A nanobody against an ArsR family regulator

The binder covered a patch of an ArsR family DNA-binding transcriptional regulator from Acidobacteriaceae. The patch took in the ends of two helices, the loop between them and a neighboring pair of strands, and it mixed exposed hydrophobic side chains with charged and polar ones.

Target sequence: MPRSQQALSLTQVHLISRAIADETRFQILELIYRDGPMIVGSISGQLSVTAATTSHHVRELARADLISVTKDRQYRLLTGRHSTWRAYLSRLSNLAGDAPPSQDSLQIAVAEHTCISGLPC

Starting nanobody: QVQLVESGGGLVQAGGSLRLSCAASGFPNKVIMPYWYRQAPGKEREWVAAIWILSGTDEYADSVKGRFTISRDNAKNTVYLQMNSLKPEDTAVYYCYVRDIRVYWGQGTQVTVSA

Predicted starting complex, target first:
């Protein structure tokens, strides 16, 4: 039942969990995901970390498939891999007992008055 | 002095199109990665599109992929956002943004999409 074409193995889940456990690495992930693609050089000044530290964290995020790294000339362009993140969240939601996202609203079949297609609420 | 000036916003019906422009001036170096961001009332700013000038690689937020296109005119130091198949949820103030050593924002241009 691959709702996403990137259903994660247990090993991948563990890699992601370890990658996001570091506070600085999570801040880097947030920056890329929230602010869009950016070059590695943009991160050091924003988060008060050295270039060496930034490179280490970028490698760890890339190893976990949370970001892509593309080299062009002297620049390393970082892009968020949102599909990886969504797959990780889906695995966590299943553990928490949350219903899968989207259109499986058949659980509402016991609800007598719901806004089902074609019926007034 | 560094300036980013957006234009092209307005009122349009759902399904319509708009083209936004961002003119950059006063930058000491060529702008290498301009962005478009937007902010709807009561929500946080979100990035919409970005273009890596050196290769022309463009990236989009999932909510606009296939509908919006970012492009550039390097001779005029201008970046465009072509917005097609507009939806009411695209209603927002749209900002041009450049991340360099410093961060620069434009003043914003309002886009309103009526049902």
């Amino acid at each position: 039942m691959p709702r996403s074409q990137q259903a994660l193995s247990l090993t991948q889940v563990h890699l992601i969990s370890r990658a996001i456990a570091d506070e600085t690495r999570f801040q880097i992930l947030e920056l890329i995901y929230r602010d869009g693609p950016m070059i590695v050089g943009s991160i050091s000044g924003q988060l008060s970390v050295t270039a060496a530290t930034t490179s280490h964290h970028v490698r760890e995020l890339a190893r976990a498939d949370l970001i892509s790294v593309t080299k062009d000339r002297q620049y390393r362009l970082l892009t968020g891999r949102h599909s990886t993140w969504r797959a990780y969240l889906s695995r966590l939601s299943n553990l928490a007992g949350d219903a899968p996202p989207s259109q499986d609203s058949l659980q509402i079949a016991v609800a007598e008055h719901t806004c089902i297609s074609g019926l007034p609420c | 002095q560094v300036q980013l000036v957006e234009s092209g916003g307005g009122l349009v019906q759902a399904g319509g199109s708009l083209r936004l422009s961002c003119a950059a001036s006063g930058f000491p170096n060529k702008v290498i990665m301009p962005y478009w961001y937007r902010q709807a009332p009561g929500k946080e700013r979100e990035w919409v599109a970005a273009i890596w000038i050196l290769s022309g690689t463009d990236e989009y937020a999932d909510s606009v992929k296939g509908r919006f296109t970012i492009s550039r005119d390097n001779a005029k130091n201008t970046v465009y956002l072509q917005m097609n198949s507009l939806k009411p949820e695209d209603t927002a103030v749209y900002y041009c943004y450049v991340r360099d050593i410093r961060v620069y924002w434009g003043q914003g241009t309002q886009v309103t999409v009526s049902a």

Residues are numbered sequentially along each chain, without an antibody numbering scheme. All structures and binding effects here were model predictions, and experiments might show something different.

At the start, the binder's Met33, Tyr35, Tyr37, Trp47, Ala50 and Glu59 gathered around the target segment from Asp35 to Pro37. Its CDR2 loop lay against the strands, and CDR3 reached the helix bearing target Ser42 and Gln46. Each variant was made from the best design so far, the incumbent, and compared with it.

The first variant combined W52L and D58A in CDR2. Trp52 had rested on target Ile39, Asp72, Tyr75 and Leu77 and hydrogen-bonded to Asp72, while Asp58 had no regular partner. With these substitutions, the binder was predicted to bind far more loosely. No reliable pose emerged. Leucine lacks both the broad ring and the hydrogen-bond donor of tryptophan, a plausible cause, though D58A could have contributed.

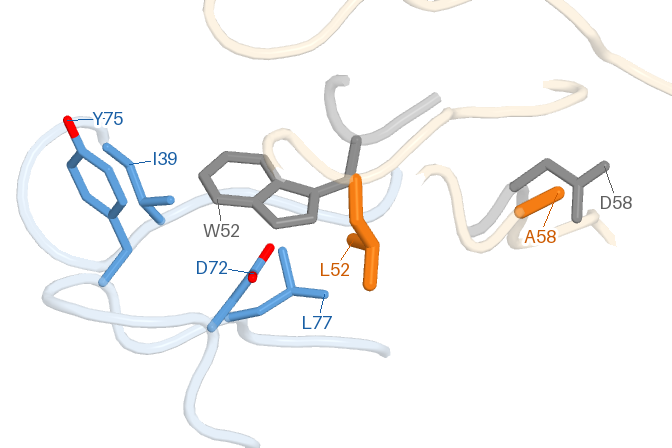
W52L and D58A near target Ile39, Asp72, Tyr75 and Leu77, with old side chains gray, new ones orange and target residues blue. These views use one predicted model apiece and draw its polar contacts as dashes; a bond that most other predictions lack is treated as absent in the text.

W52L was next paired with I53M, replacing the same tryptophan and a neighbor with no lasting target contact. The predicted consequence was greatly weakened binding. The complex again could not be placed with confidence, which cast suspicion on the shared leucine.

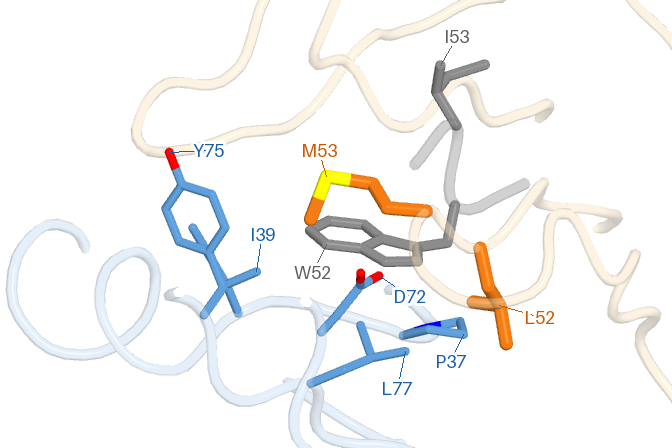
W52L and I53M near target Ile39, Asp72, Tyr75 and Leu77.

E59T and R99V altered CDR2 and CDR3 together. Glu59 had touched target Pro37, while Arg99 formed a salt bridge with target Asp35, lay against Ser42 and hydrogen-bonded to Gln46. Set against the incumbent, this variant was a far weaker binder in the model. Its position was uncertain, perhaps because short, nonpolar valine could supply none of arginine's polar interactions.

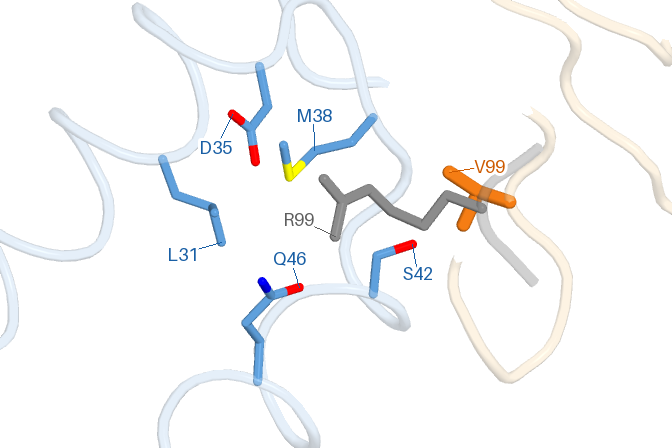
R99V superimposed on the incumbent's pose, near target Asp35, Ser42 and Gln46.

Y35W came with S55R. In CDR1, Tyr35 had packed against target Pro37 and hydrogen-bonded to its backbone; Ser55 in CDR2 only grazed target Asp72. The incumbent was expected to remain much the better binder. The variant had no dependable pose. Both side chains grew, so crowding was possible, but neither could be singled out.

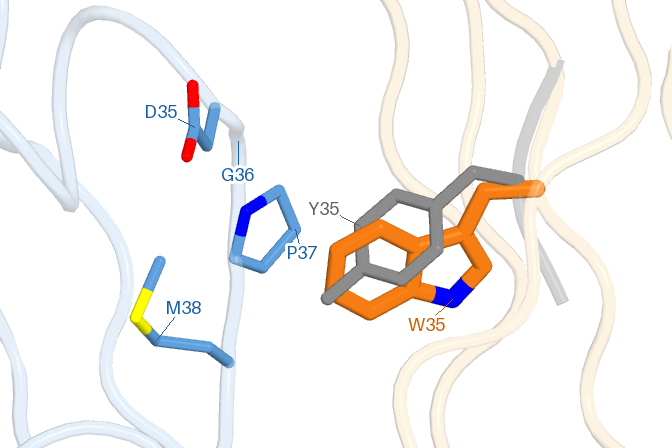
Y35W superimposed on the incumbent's pose, near target Gly36, Pro37 and Met38.

S55L and R99G replaced the serine beside target Asp72 and the arginine paired with target Asp35. Once they were in place, modelled binding became far looser. No clear arrangement was found. Glycine removed the charged side chain altogether and may also have made CDR3 more flexible.

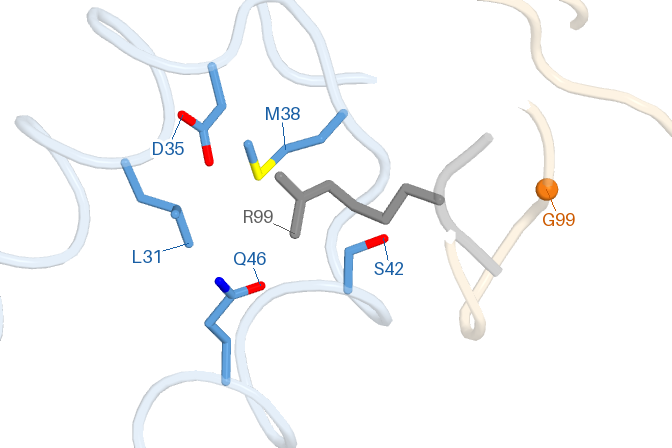
R99G superimposed on the incumbent's pose, near target Asp35, Ser42 and Gln46.

M33Y changed a CDR1 residue lying on target Pro37 and Leu77, and R99H changed the partner of target Asp35. The computed result was severely weakened binding. The binder found no settled position. Histidine is shorter than arginine and mostly neutral, so it probably substituted poorly, though the bulkier Tyr33 might also have interfered.

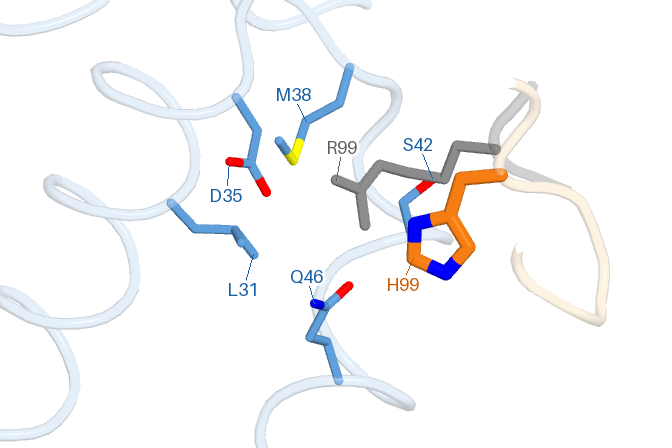
R99H superimposed on the incumbent's pose, near target Asp35, Ser42 and Gln46.

Y35D and E59R replaced two residues that both touched target Pro37. Beside the incumbent, this variant was predicted to be a much weaker binder. Its pose was unresolved. Charged groups around a nonpolar proline ring seemed a poor match, and aspartate also gave up tyrosine's hydrogen-bond donor.

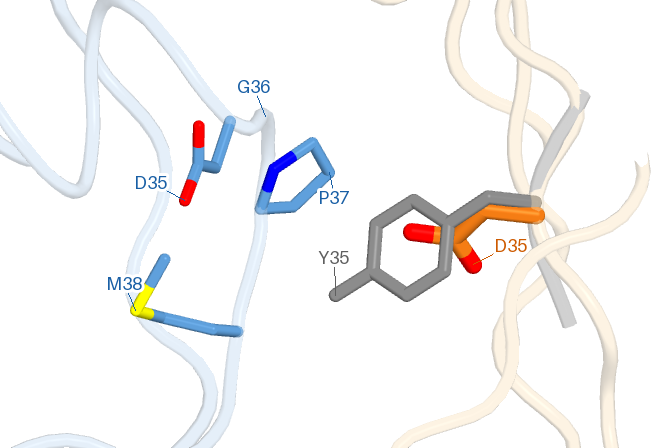
Y35D superimposed on the incumbent's pose, near target Asp35, Gly36 and Pro37.

In another variant, L54V shortened the CDR2 residue resting on target Arg73 and Tyr75, while E59G removed the side chain beside target Pro37. The model left the incumbent far ahead as a binder. No trustworthy complex formed, possibly because packing was reduced at both places at once.

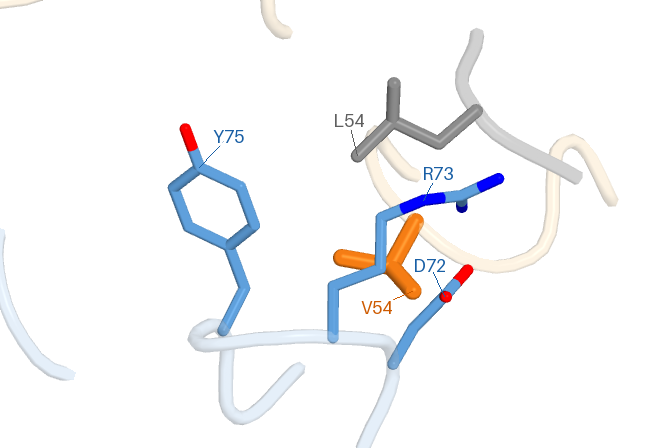
L54V superimposed on the incumbent's pose, near target Asp72, Arg73 and Tyr75.

Y35R and R99S exchanged the tyrosine on target Pro37 and the arginine at target Asp35. Carrying both, the binder was expected to hold the target far more loosely. The pose was indeterminate. A new arginine at position 35 apparently could not make up for the ring and salt bridge given away.

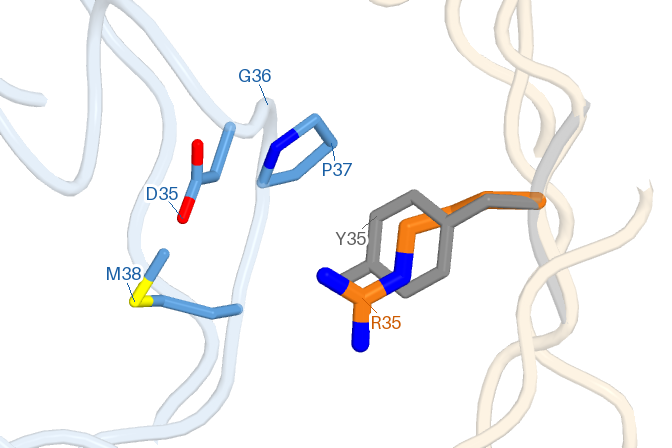
Y35R superimposed on the incumbent's pose, near target Asp35, Gly36 and Pro37.

S55A and E59Y changed the serine that brushed target Asp72 and the glutamate that touched target Pro37. The predicted consequence was strengthened binding, and both substitutions passed into a new incumbent. Ala55 still only brushed Asp72, but Tyr59 spread across target Pro37, Leu77 and Thr79. An aromatic ring probably suited this largely nonpolar surface better than a carboxylate did, although the two substitutions were not tested separately.

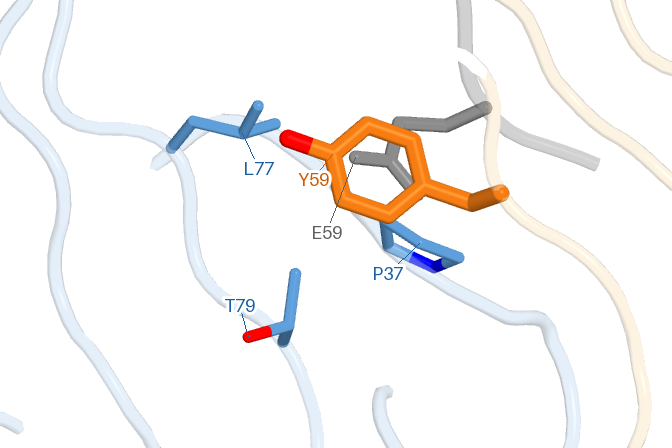
E59Y near target Pro37, Leu77 and Thr79.

L54E and A55S followed. Leu54 had leaned on target Arg73 and Tyr75, and Ala55 had lightly touched target Asp72. Compared with the incumbent, the variant was a weaker binder by prediction. Glu54 kept contact with Arg73 and formed a salt bridge to it but left Tyr75, and Ser55 had no consistent partner. Water competes well for exposed charges, so the ion pair may not have repaid the lost hydrophobic packing.

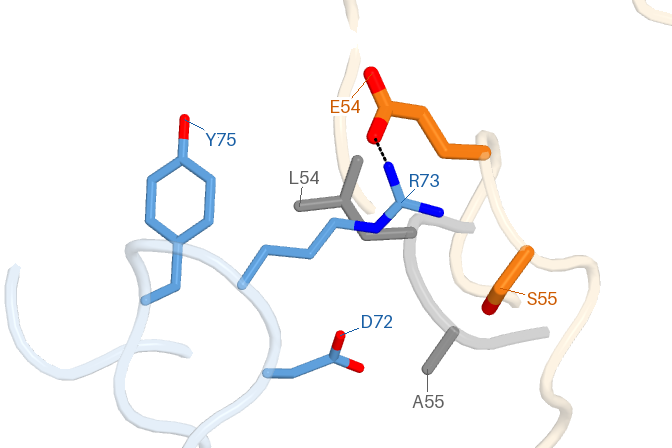
L54E and A55S near target Asp72, Arg73 and Tyr75.

T57R altered a CDR2 residue without a stable target contact, and Y59E replaced the ring covering target Pro37, Leu77 and Thr79. The incumbent was computed to stay much the stronger binder. The variant could not be positioned reliably. Losing the ring probably cost something, but the starting design had held a pose with Glu59, so Arg57 may have added to the damage.

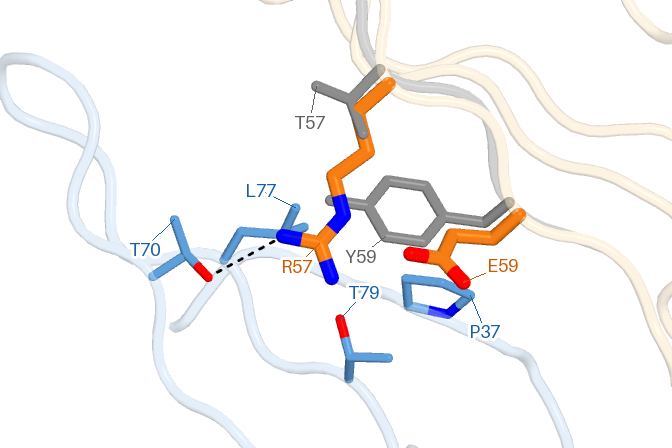
Y59E and T57R near target Pro37, Thr70, Leu77 and Thr79.

W52L returned alongside R99Y. Trp52 had spanned target Ile39, Asp72, Tyr75 and Leu77, and Arg99 contacted target Ser42 while pairing with Asp35. After these substitutions, predicted binding was far looser. No convincing pose remained, as might follow from giving up an anchor on each side of the site.

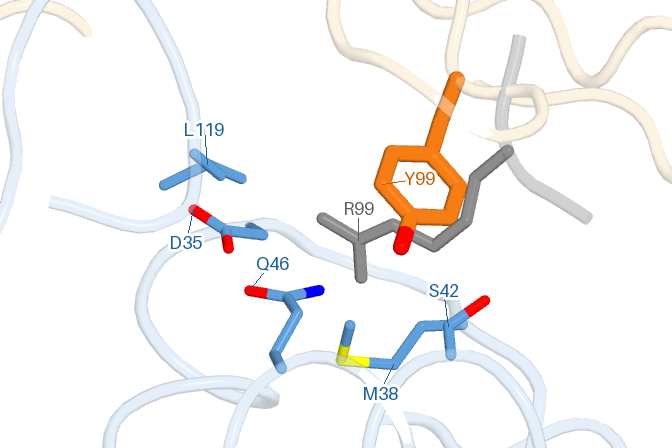
R99Y near target Asp35, Met38, Ser42 and Gln46.

L54Q and R99K replaced the leucine on target Arg73 and Tyr75 and the arginine on target Asp35 and Ser42. The modelled effect was greatly weakened binding. Here a pose survived: Lys99 kept the salt bridge and touched Gln46 instead of Ser42, while Gln54 left Tyr75 and scarcely reached Arg73. A positive charge thus seemed to help hold the arrangement, but the loss could have come from either leucine's packing or arginine's broader head group.

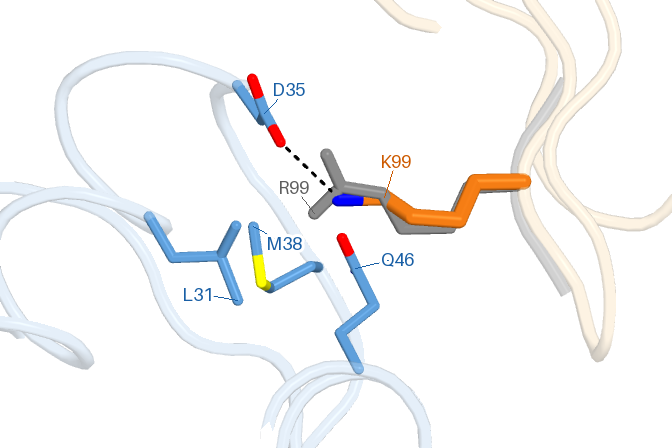
R99K, with the old binder superimposed on the new pose, near target Asp35, Met38 and Gln46.

Y59V and Y97W changed the tyrosine on target Pro37, Leu77 and Thr79 and a CDR3 tyrosine touching target Leu119. Relative to the incumbent, this variant was a far weaker predicted binder. Its placement was unclear. Valine, though hydrophobic, may have been too short to cover the patch, and the larger Trp97 may have fitted poorly.

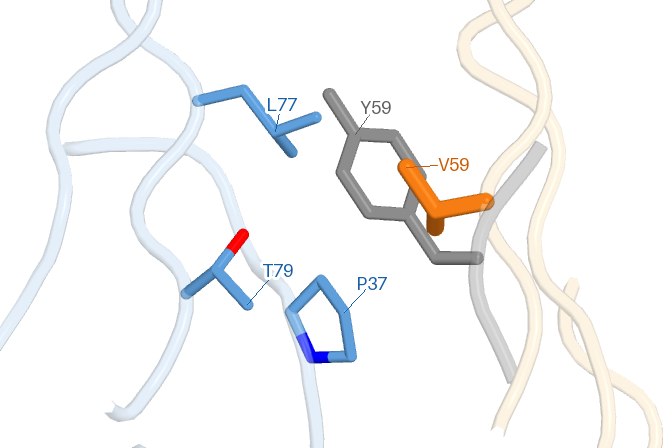
Y59V near target Pro37, Leu77 and Thr79.

I32V and Y35W both lay in CDR1, where Ile32 had touched target Tyr75 and Tyr35 had packed on target Pro37 and bonded to its backbone. The incumbent was predicted to remain the better binder. Yet Val32 still touched Tyr75, and Trp35 kept both interactions with Pro37 while adding Met38, so the contacts did not explain the decline. Since tryptophan could be accommodated here, the earlier loss of pose with Y35W may have involved S55R.

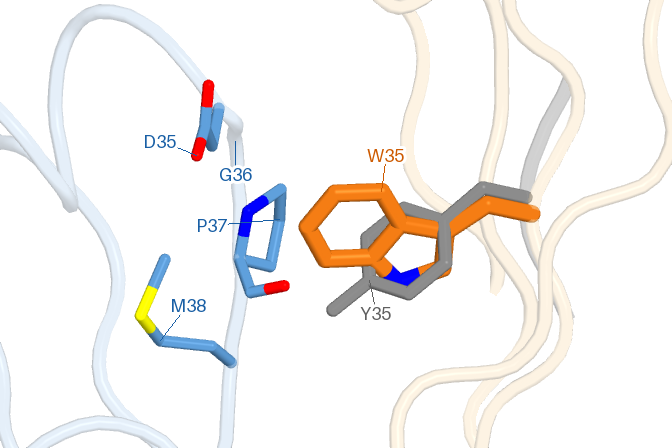
Y35W near target Gly36, Pro37 and Met38.

L54E was then combined with A55Q, again replacing the leucine on target Arg73 and Tyr75 and the alanine near target Asp72. So modified, the binder was computed to bind far more loosely. Glu54 retained only a salt bridge to Arg73, while Gln55 pressed against Asp72. Binder Ile32 gained target Ile39, but Trp52 lost its hydrogen bond to Asp72, Met33 left Pro37 and Tyr59 left Thr79. The decline exceeded that with Glu54 and Ser55, suggesting that the larger glutamine pushed the interface out of alignment.

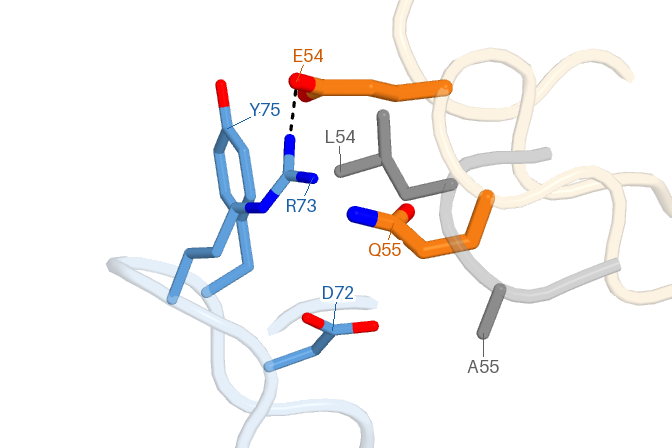
L54E and A55Q near target Asp72, Arg73 and Tyr75.

Y59G and R99P removed the ring over target Pro37, Leu77 and Thr79 and the charge facing target Asp35. The expected consequence was drastically weakened binding. No credible pose was obtained. Besides the lost side chains, glycine's flexibility and proline's rigidity may have disturbed the loops.

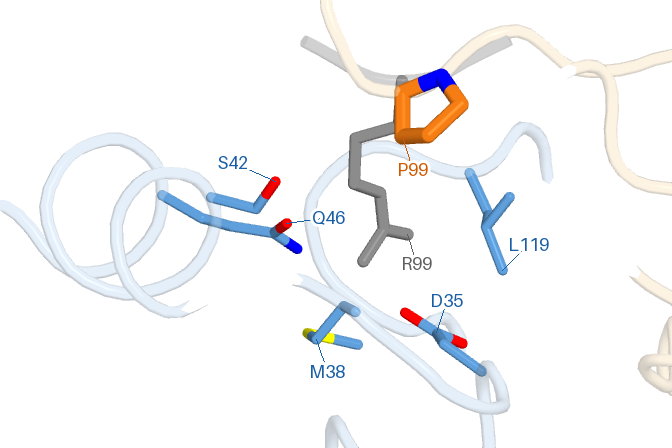
R99P superimposed on the incumbent's pose, near target Asp35, Ser42 and Gln46.

I32Y and Y97I replaced the isoleucine touching target Tyr75 and the tyrosine touching target Leu119. Set against the incumbent, this variant was predicted to be a stronger binder, and both substitutions were kept. Neither new residue made a persistent target contact. Binder Val31 now packed on Tyr75, and Trp52 stopped packing on Asp72 while keeping its hydrogen bond. The loops may have settled differently, but the contacts offered no clear explanation.

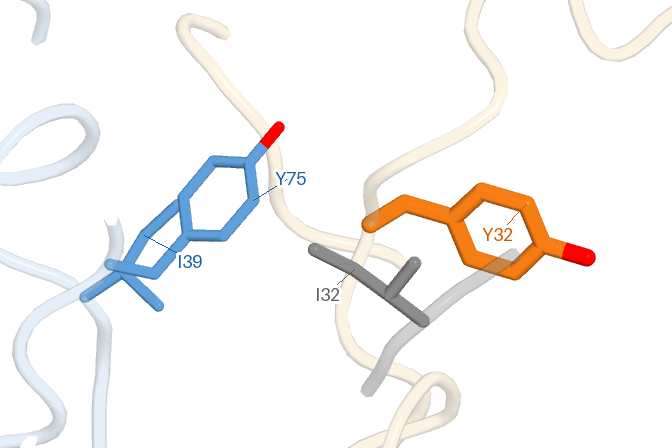
I32Y near target Ile39 and Tyr75.

That variant was the best design overall. It carried I32Y, S55A, E59Y and Y97I, had a confidently modelled interface, and was predicted to bind far better than the start.

Final nanobody: QVQLVESGGGLVQAGGSLRLSCAASGFPNKVYMPYWYRQAPGKEREWVAAIWILAGTDYYADSVKGRFTISRDNAKNTVYLQMNSLKPEDTAVYYCIVRDIRVYWGQGTQVTVSA

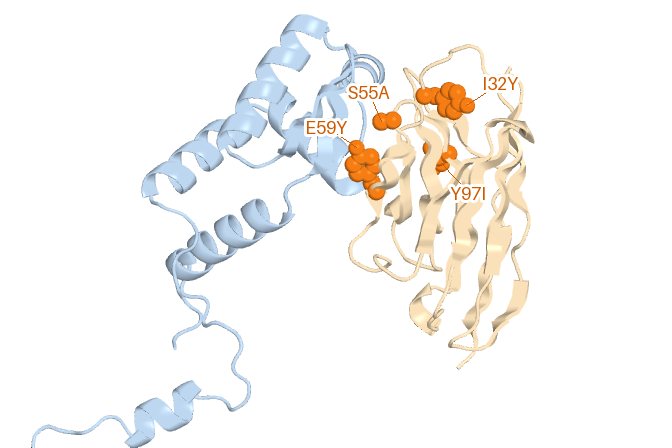
The final complex, with the target pale blue, the binder pale orange and side chains differing from the start as orange spheres.

Taken together, the predictions favored aromatic cover around target Pro37. Binder Tyr35, Tyr37 and Trp47, helped by Met33, enclosed that part of the target, with the two tyrosines bonding to its backbone, and Tyr59 extended the cover to Leu77 and Thr79. Along the strands, they favored tryptophan at binder position 52, for both packing and the bond to target Asp72, with hydrophobic Leu54 and Val31 against target Tyr75. At target Asp35 they favored binder Arg99, which also reached Met38, Ser42 and Gln46, while binder Asp100 and Val103 added contacts on the same helix.

The changes to avoid, judging from variants that always carried paired substitutions, were leucine at 52, polar or shorter residues at 54, bulk at 55, small or charged residues at 59, and replacement of Tyr35 or Arg99. On this target, the predictions preferred well-placed nonpolar packing to an added salt bridge at the edge.